Mutating a nanobody against a bacterial VRR-NUC domain protein

The target is a VRR-NUC domain-containing protein from bacteria.

Target sequence: MPKKKKPLIPLLPEVMDFRLANDERLEKKIQSDIMKYLKSVPYSSFAKIAQGPWSKDGVSDIVGCFYGRSVVMEVKRKTTEPTALQATYLNDNVKARGFSAVVRSVPDAKEVIRRIWFQIRNEI

Starting nanobody, numbered sequentially along the chain: EVQLVESGGGLVQAGDSLRLSCTASGRISSYADVAWFRQAPGKEREFVSVISLSDGSTDYADSVRGRFSISADSAKNTVYLQMNSLKPEDTAVYYCAVDLFGTLFEHGSEEAAQHWGQGTQVTVSS

The predicted pose of the binder on its target:
Amino acid sequence: MPKKKKPLIPLLPEVMDFRLANDERLEKKIQSDIMKYLKSVPYSSFAKIAQGPWSKDGVSDIVGCFYGRSVVMEVKRKTTEPTALQATYLNDNVKARGFSAVVRSVPDAKEVIRRIWFQIRNEI
Amino acid sequence: EVQLVESGGGLVQAGDSLRLSCTASGRISSYADVAWFRQAPGKEREFVSVISLSDGSTDYADSVRGRFSISADSAKNTVYLQMNSLKPEDTAVYYCAVDLFGTLFEHGSEEAAQHWGQGTQVTVSS
């Protein structure tokens, strides 16, 4: 069991952070199912970012656009939070007027899409 | 371009049944939600029923629960509303709506839908 860590860099209020469902599967499986949903979303283009020792620090697991707006999503299990570097990346994207989210299930990803659409629907 | 066409409305007596159909003429995601709303004269449009195409989950407004049943036939790109034990207060224009992003099931809000049918009139006389 990992020990309790020091406080992470706080997410800005504009970062969406959801726990709408109790998905206890491995993070990789959750990520795969989220990508399957996102591929079905019209007017979007999403890609899974390869994670490895040469990856840019803190880059979100999923990067893309929806109606021309930048969208980044960090995939976590129910009980975990973004690291400091991940939180910084999410925060920087919202400072750049993009959309950032932490998602732990397919319902969370659906809610991200819904909230973005509600914000932009009168502009599109 | 998604277009929705409702059919099956009409004039019936209290206690009768009707089945409404909503057929889509465009690409609909397997993650979409499809819902029925209704608007009686002088009233606001209200939620009736929803089906999630991803897993077949359904929900109903309390006023119709137990009397109405929603179902989907993906092969025909059609959603049905079976309305049993009709009452005069069921009189309304019934609208089919689709939420391409699959969130309408959770909220029942008409603002979640991107596409609407033109409506079909249901009149229930006493």

Every structure and outcome here reflects a computed view of the interface, not a laboratory measurement.

The first variant carries the binder mutations Y31I and A112E. Upon these changes, the complex is predicted to form more readily. In CDR1, I31 keeps the tyrosine's contacts with target Y37 and S40 and adds V41. In CDR3, A112 only grazes target W117 and F118, whereas the longer, negative E112 lies against F118 and forms a salt bridge with target R114. Binder H107 loses its hydrogen bond to target E111. The new charge pair plausibly helps, but neither mutation is tested alone. Both are carried forward in the running best.

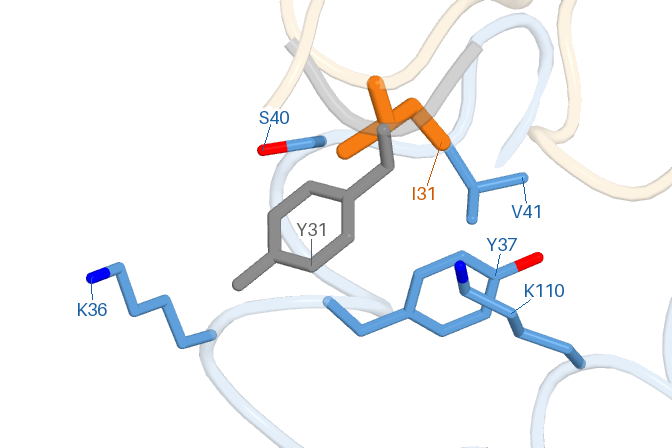
Y31I is shown with the old side chain gray, the new one orange, and target residues including Y37, S40 and V41 blue. Here and below, any dashes link polar atoms that lie close in one sampled model; the text follows the consensus of the predictions, so the two can differ.

The variant with I31M and Q114W has far lower predicted affinity than the running best. M31 holds only target Y37, while binder W114 keeps target W117, reaches P42 and Y43, and hydrogen-bonds to Y67. The binder shifts, and its F101 loses target P42, F66 and a backbone hydrogen bond to Y37. The added contacts seem a poor trade for unseating F101.

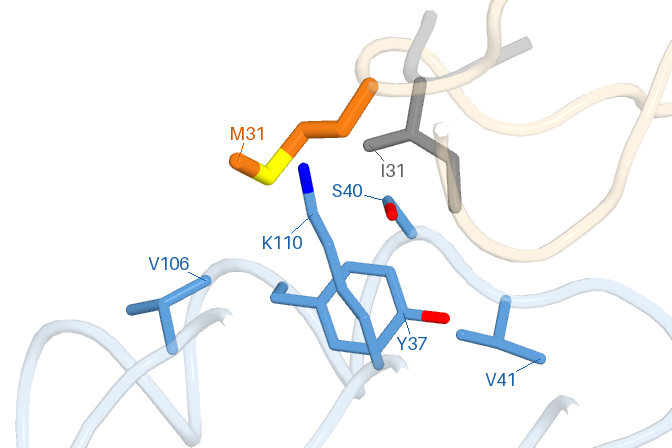
I31M is shown beside target Y37, S40 and V41.

As for S29Y, T103E and E112F, the binder is expected to bind far worse. In the running best, S29 touches target P42, T103 rests against target K110 and R114, and E112 supplies the salt bridge. The variant cannot be placed reliably on the target, so there are no new contacts to reveal which change matters.

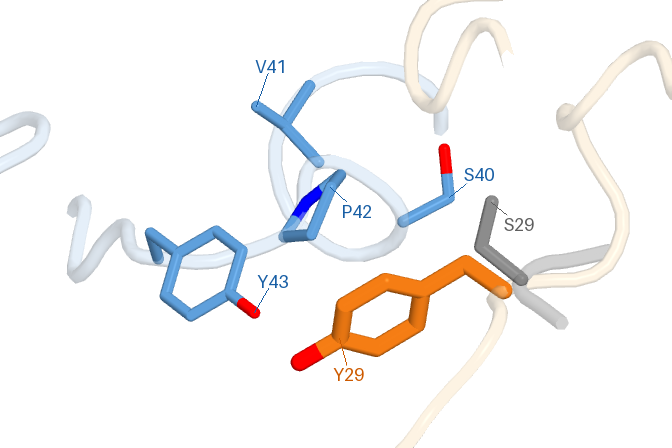
S29Y is shown near target P42 and Y43.

Combining I31Y, H107E and E112L is predicted to be highly unfavorable for binding. Y31 meets target K36, Y37 and S40, but E107 gives up the histidine's contact with target R114. L112 still touches R114 and F118, yet has no charge for a salt bridge. A weaker hold around R114 is a likely cause.

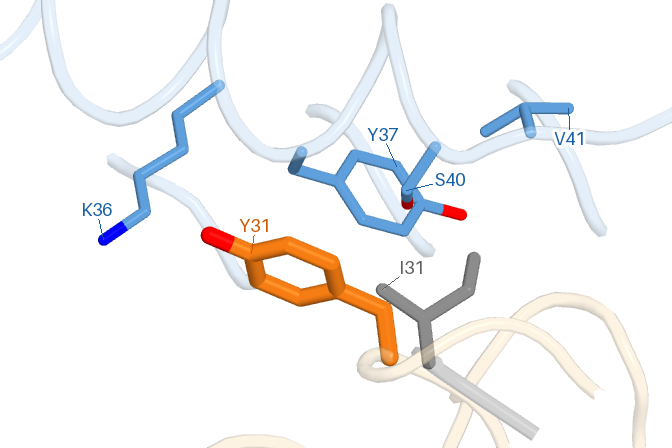
I31Y is shown with target K36, Y37, S40 and V41.

As a result of I31V and G102S, modelled affinity drops sharply. The shorter V31 has no lasting contact with target Y37, S40 or V41. Binder G102 makes a backbone hydrogen bond to target K110, whereas S102 merely brushes K110 and Y37. Glycine may permit a close approach that a side chain obstructs, though either mutation could account for the drop.

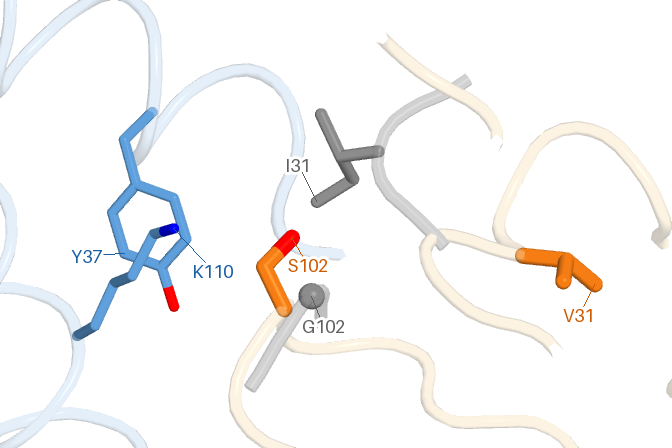
I31V and G102S are shown near target Y37 and K110, with the old binder laid onto the new pose.

Upon mutation to S29P, L100N and E111D, the complex is predicted to form about as readily as before. Binder positions 29 and 100 both still touch target P42, and the shorter acid at binder 111 still meets target F118. These positions appear to tolerate some change, but the running best stays as it is.

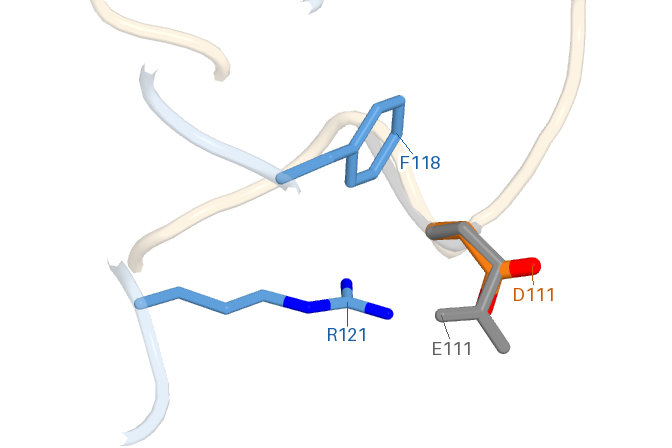
Binder E111D is shown beside target F118 and R121.

The variant carrying F101P, G102L and E112Y has much lower computed affinity than the running best. No dependable binding arrangement emerges. Binder F101 normally nestles among target V41, P42, F66, I113 and W117, a hydrophobic patch that proline is probably too small to cover. The glycine at 102 and the charge at 112 disappear too, so the causes cannot be separated.

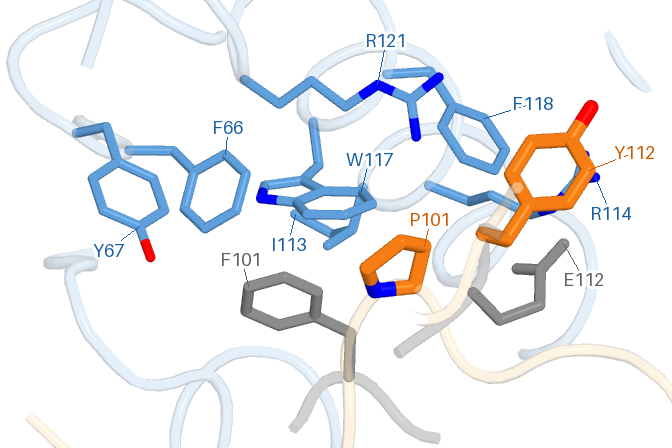
F101P and E112Y are shown near target F66, I113, R114, W117 and F118, with the variant laid onto the earlier design's pose.

With I31V and F101P, the binder ends up binding far worse in the prediction. Its position is again uncertain, even with G102 and E112 intact. Proline removes the aromatic ring and restricts a backbone that hydrogen-bonds to target Y37. That makes F101P a reasonable suspect, although I31V also appears in an earlier large loss.

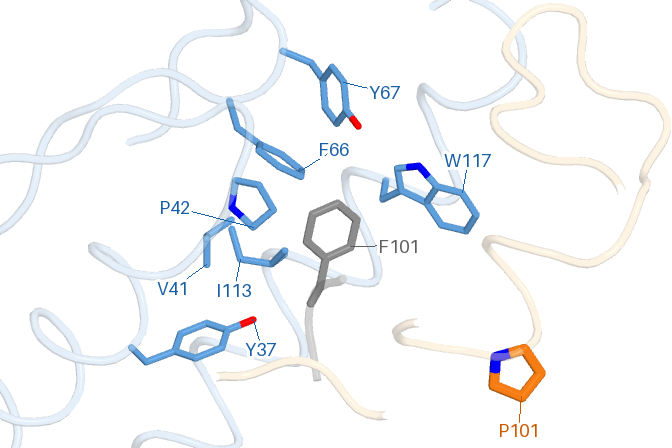
F101P is shown among target Y37, V41, P42, F66, I113 and W117, with the variant laid onto the earlier design's pose.

The pair S29I and T103E is strongly unfavorable for predicted binding. A glutamate might seem suited to T103's positive neighbours, target K110 and R114, yet neither variant containing it settles into a credible complex. The site may need threonine's compact shape. However, both variants also enlarge binder residue 29 beside target P42, which could matter as much.

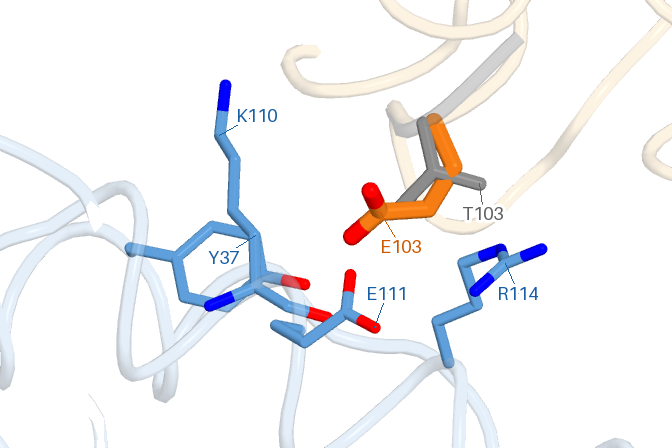
T103E is shown with target Y37, K110, E111 and R114.

As a result of F101I and E112Y, expected affinity decreases greatly. The prediction offers no trustworthy placement to inspect. Isoleucine is hydrophobic but lacks the broad ring of binder F101, and tyrosine cannot reproduce the salt bridge to target R114. Either loss could contribute.

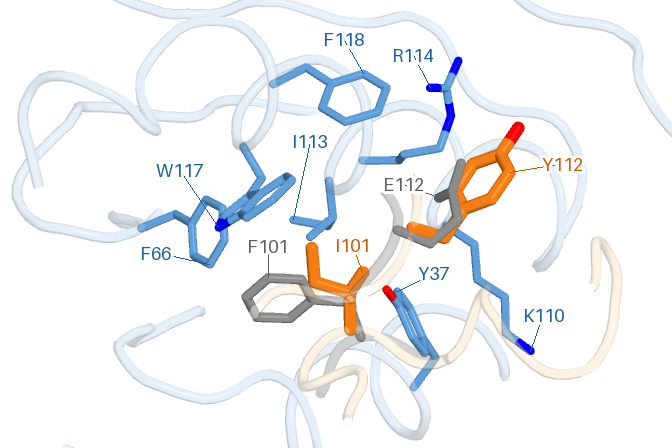
F101I and E112Y are shown with target F66, I113, R114, W117 and F118.

Upon introducing I31Y and H107P, the modelled complex forms far less readily. Y31 lies against target Y37 and S40, and binder E111 gains a contact with target R121, but P107 no longer holds target R114. The binder keeps E112 this time, so suspicion falls on losing the histidine, or on proline reshaping CDR3.

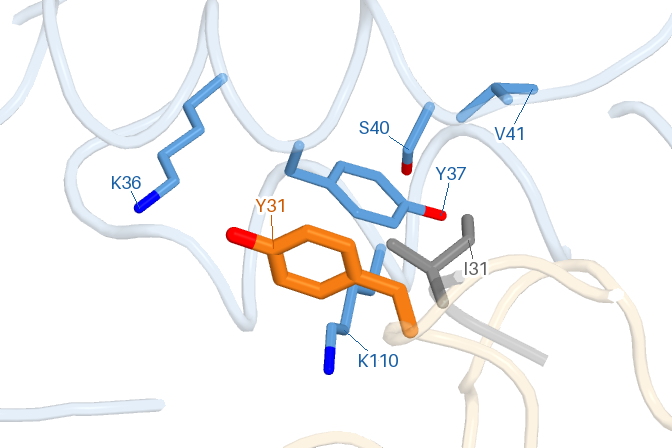
I31Y is shown near target K36, Y37, S40 and K110.

The variant with S29P and I31Y has higher predicted affinity than the running best and replaces it. P29 keeps the serine's contact with target P42, while Y31 trades target V41 for K36 and retains Y37 and S40. Proline may steady CDR1 as the ring lies along the target helix, though their shares are unknown. Since I31Y can be part of a gain, its earlier losses probably stem from the accompanying mutations, which in both cases remove H107.

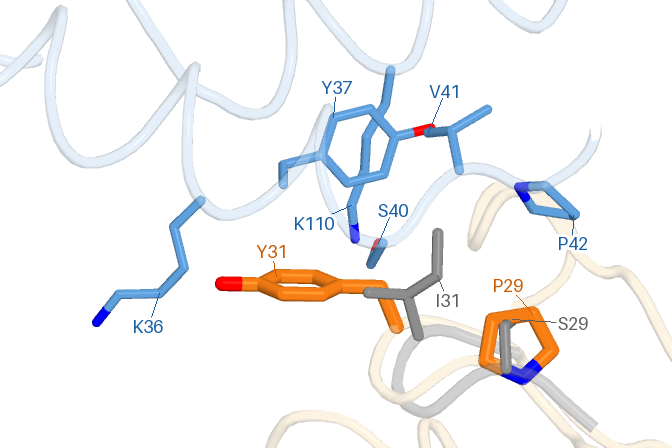
I31Y and S29P are shown with target K36, Y37, S40 and P42.

As for V34M, S54R and G108K, the binder is predicted to bind about as well as before. These positions, in CDR1, CDR2 and CDR3 respectively, make no persistent target contact before or after, which may explain the indifference. Binder E112 slips off target F118 without an evident net cost. The mutations are not kept.

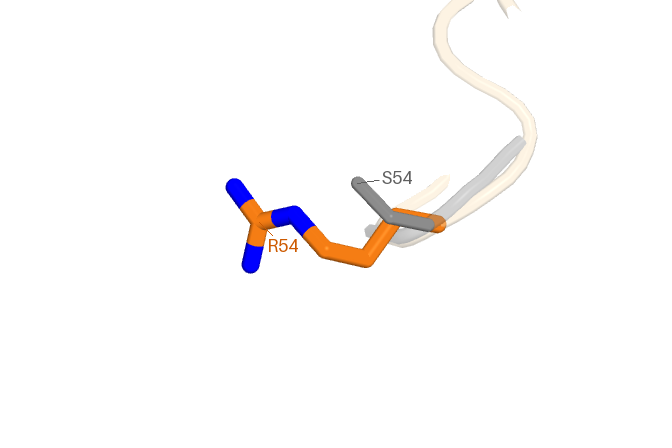
S54R is shown with no target residue close enough to draw.

Together, S54R and E106R are very unfavorable for computed binding. R54 still does not engage the target. Binder E106 has no regular partner, whereas R106 forms a salt bridge with target E111 but also comes close to the positive target R114. Repulsion may outweigh attraction in this particular arrangement.

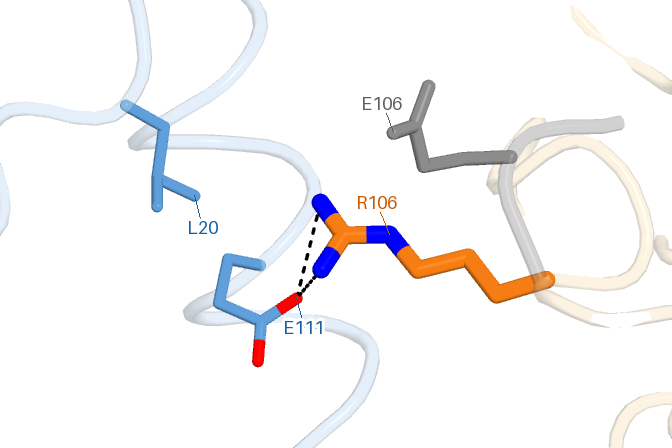
E106R is shown with target L20 and E111, with the old binder laid onto the new pose.

As a result of P29L, G102Y and H107Y, predicted affinity falls steeply. The original residues contact target P42, K110 and R114 respectively, and each replacement is bulkier. Crowding is conceivable, especially at the glycine, but the complex is too uncertain for contacts to explain the result.

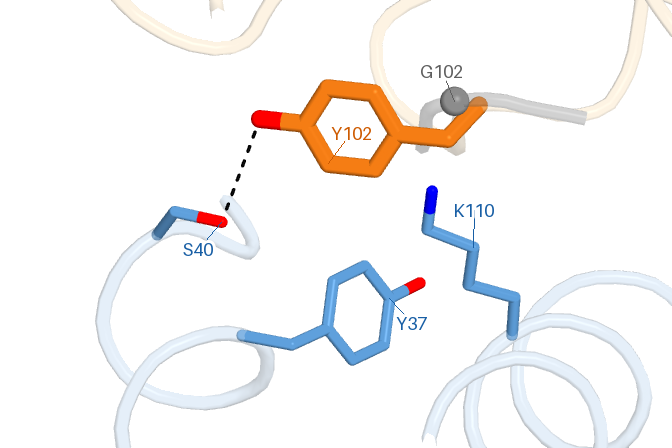
G102Y is shown near target Y37, S40 and K110.

Upon mutation to F105L, E106R and G108K, the complex is expected to form more readily, and all three enter the running best. Binder positions 105 and 108 have no stable target contact in either form. R106 now lies against target L20 and hydrogen-bonds to its backbone, instead of sitting by target E111 and R114. The neighbouring mutations may let the arginine find this more suitable site, but no variant isolates its contribution.

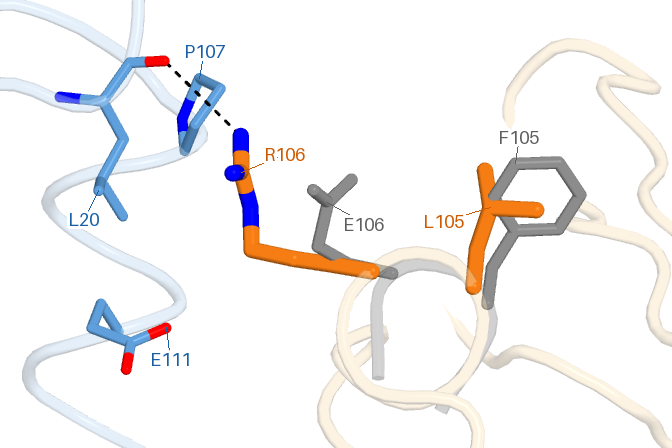
E106R and F105L are shown with target L20, P107 and E111.

The variant with H107R and E111D has lower modelled affinity than the running best. At this stage binder H107 touches target R114 and again hydrogen-bonds to target E111. R107 keeps the first contact, loses the bond and puts a positive charge beside R114, while binder R106 loses its packing against target L20. Binder D111 still meets target F118 and was tolerated earlier, so H107R is the likelier cause.

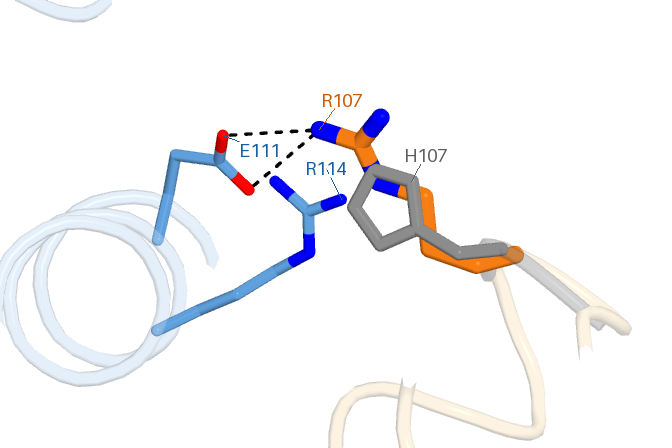
H107R is shown beside target E111 and R114.

As for Y31V, S54G and F101V, the binder ends up with far weaker predicted binding. V31 loses target K36, and G54 loses a faint contact with target K110. V101 preserves the backbone hydrogen bond to target Y37 but reaches only I113 in the hydrophobic patch, and binder E112 leaves target F118. Uncovering that patch is probably a major cost, though the other mutations may add to it.

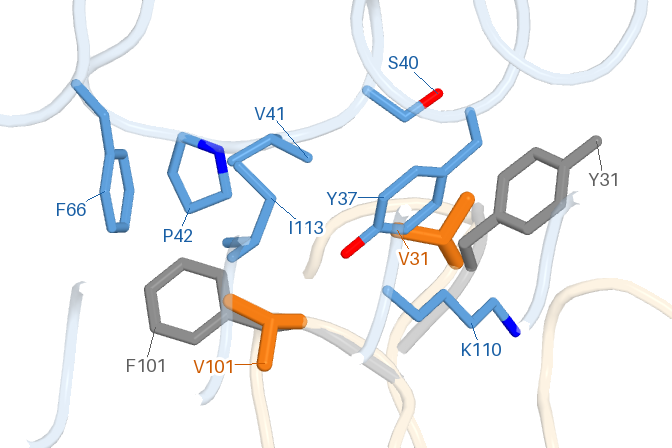
F101V and Y31V are shown with target Y37, S40, V41, P42, F66 and I113.

The best design overall carries S29P, F105L, E106R, G108K and A112E, with position 31 back to its original tyrosine. It is predicted to bind far better than the starting nanobody, and its interface is modelled with confidence.

Final sequence: EVQLVESGGGLVQAGDSLRLSCTASGRIPSYADVAWFRQAPGKEREFVSVISLSDGSTDYADSVRGRFSISADSAKNTVYLQMNSLKPEDTAVYYCAVDLFGTLLRHKSEEEAQHWGQGTQVTVSS

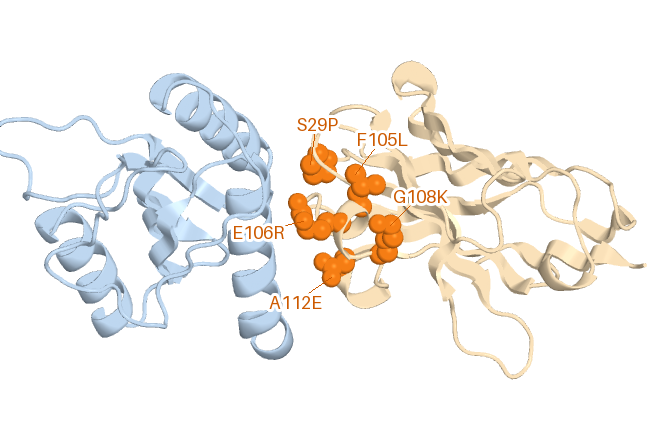
The whole final complex is shown with the target pale blue, the binder pale orange, and side chains that differ from the start as orange spheres.

Against this target, the predictions favor an interface carried mainly by CDR3, though each preference is inferred from mutations made in combination. Binder position 101 suits a broad aromatic ring, phenylalanine, over target V41, P42, F66, I113 and W117, followed by glycine at 102 and a compact threonine at 103 beside target K110. Around target R114, the favored binder residues are histidine at 107 and a salt-bridging glutamate at 112. Arginine at 106 fits when it reaches target L20, as it does alongside binder L105 and K108. In CDR1, the predictions favor proline at 29 against target P42, paired with tyrosine at 31 along target K36, Y37 and S40.

They argue against shrinking binder residue 101, adding a side chain at 102, placing bulky residues at 29, and using valine at 31 or glutamate at 103. They also discourage replacing binder H107 or E112, bringing positive charge close to target R114, and gaining contacts elsewhere at the price of pulling binder F101 off its hydrophobic patch.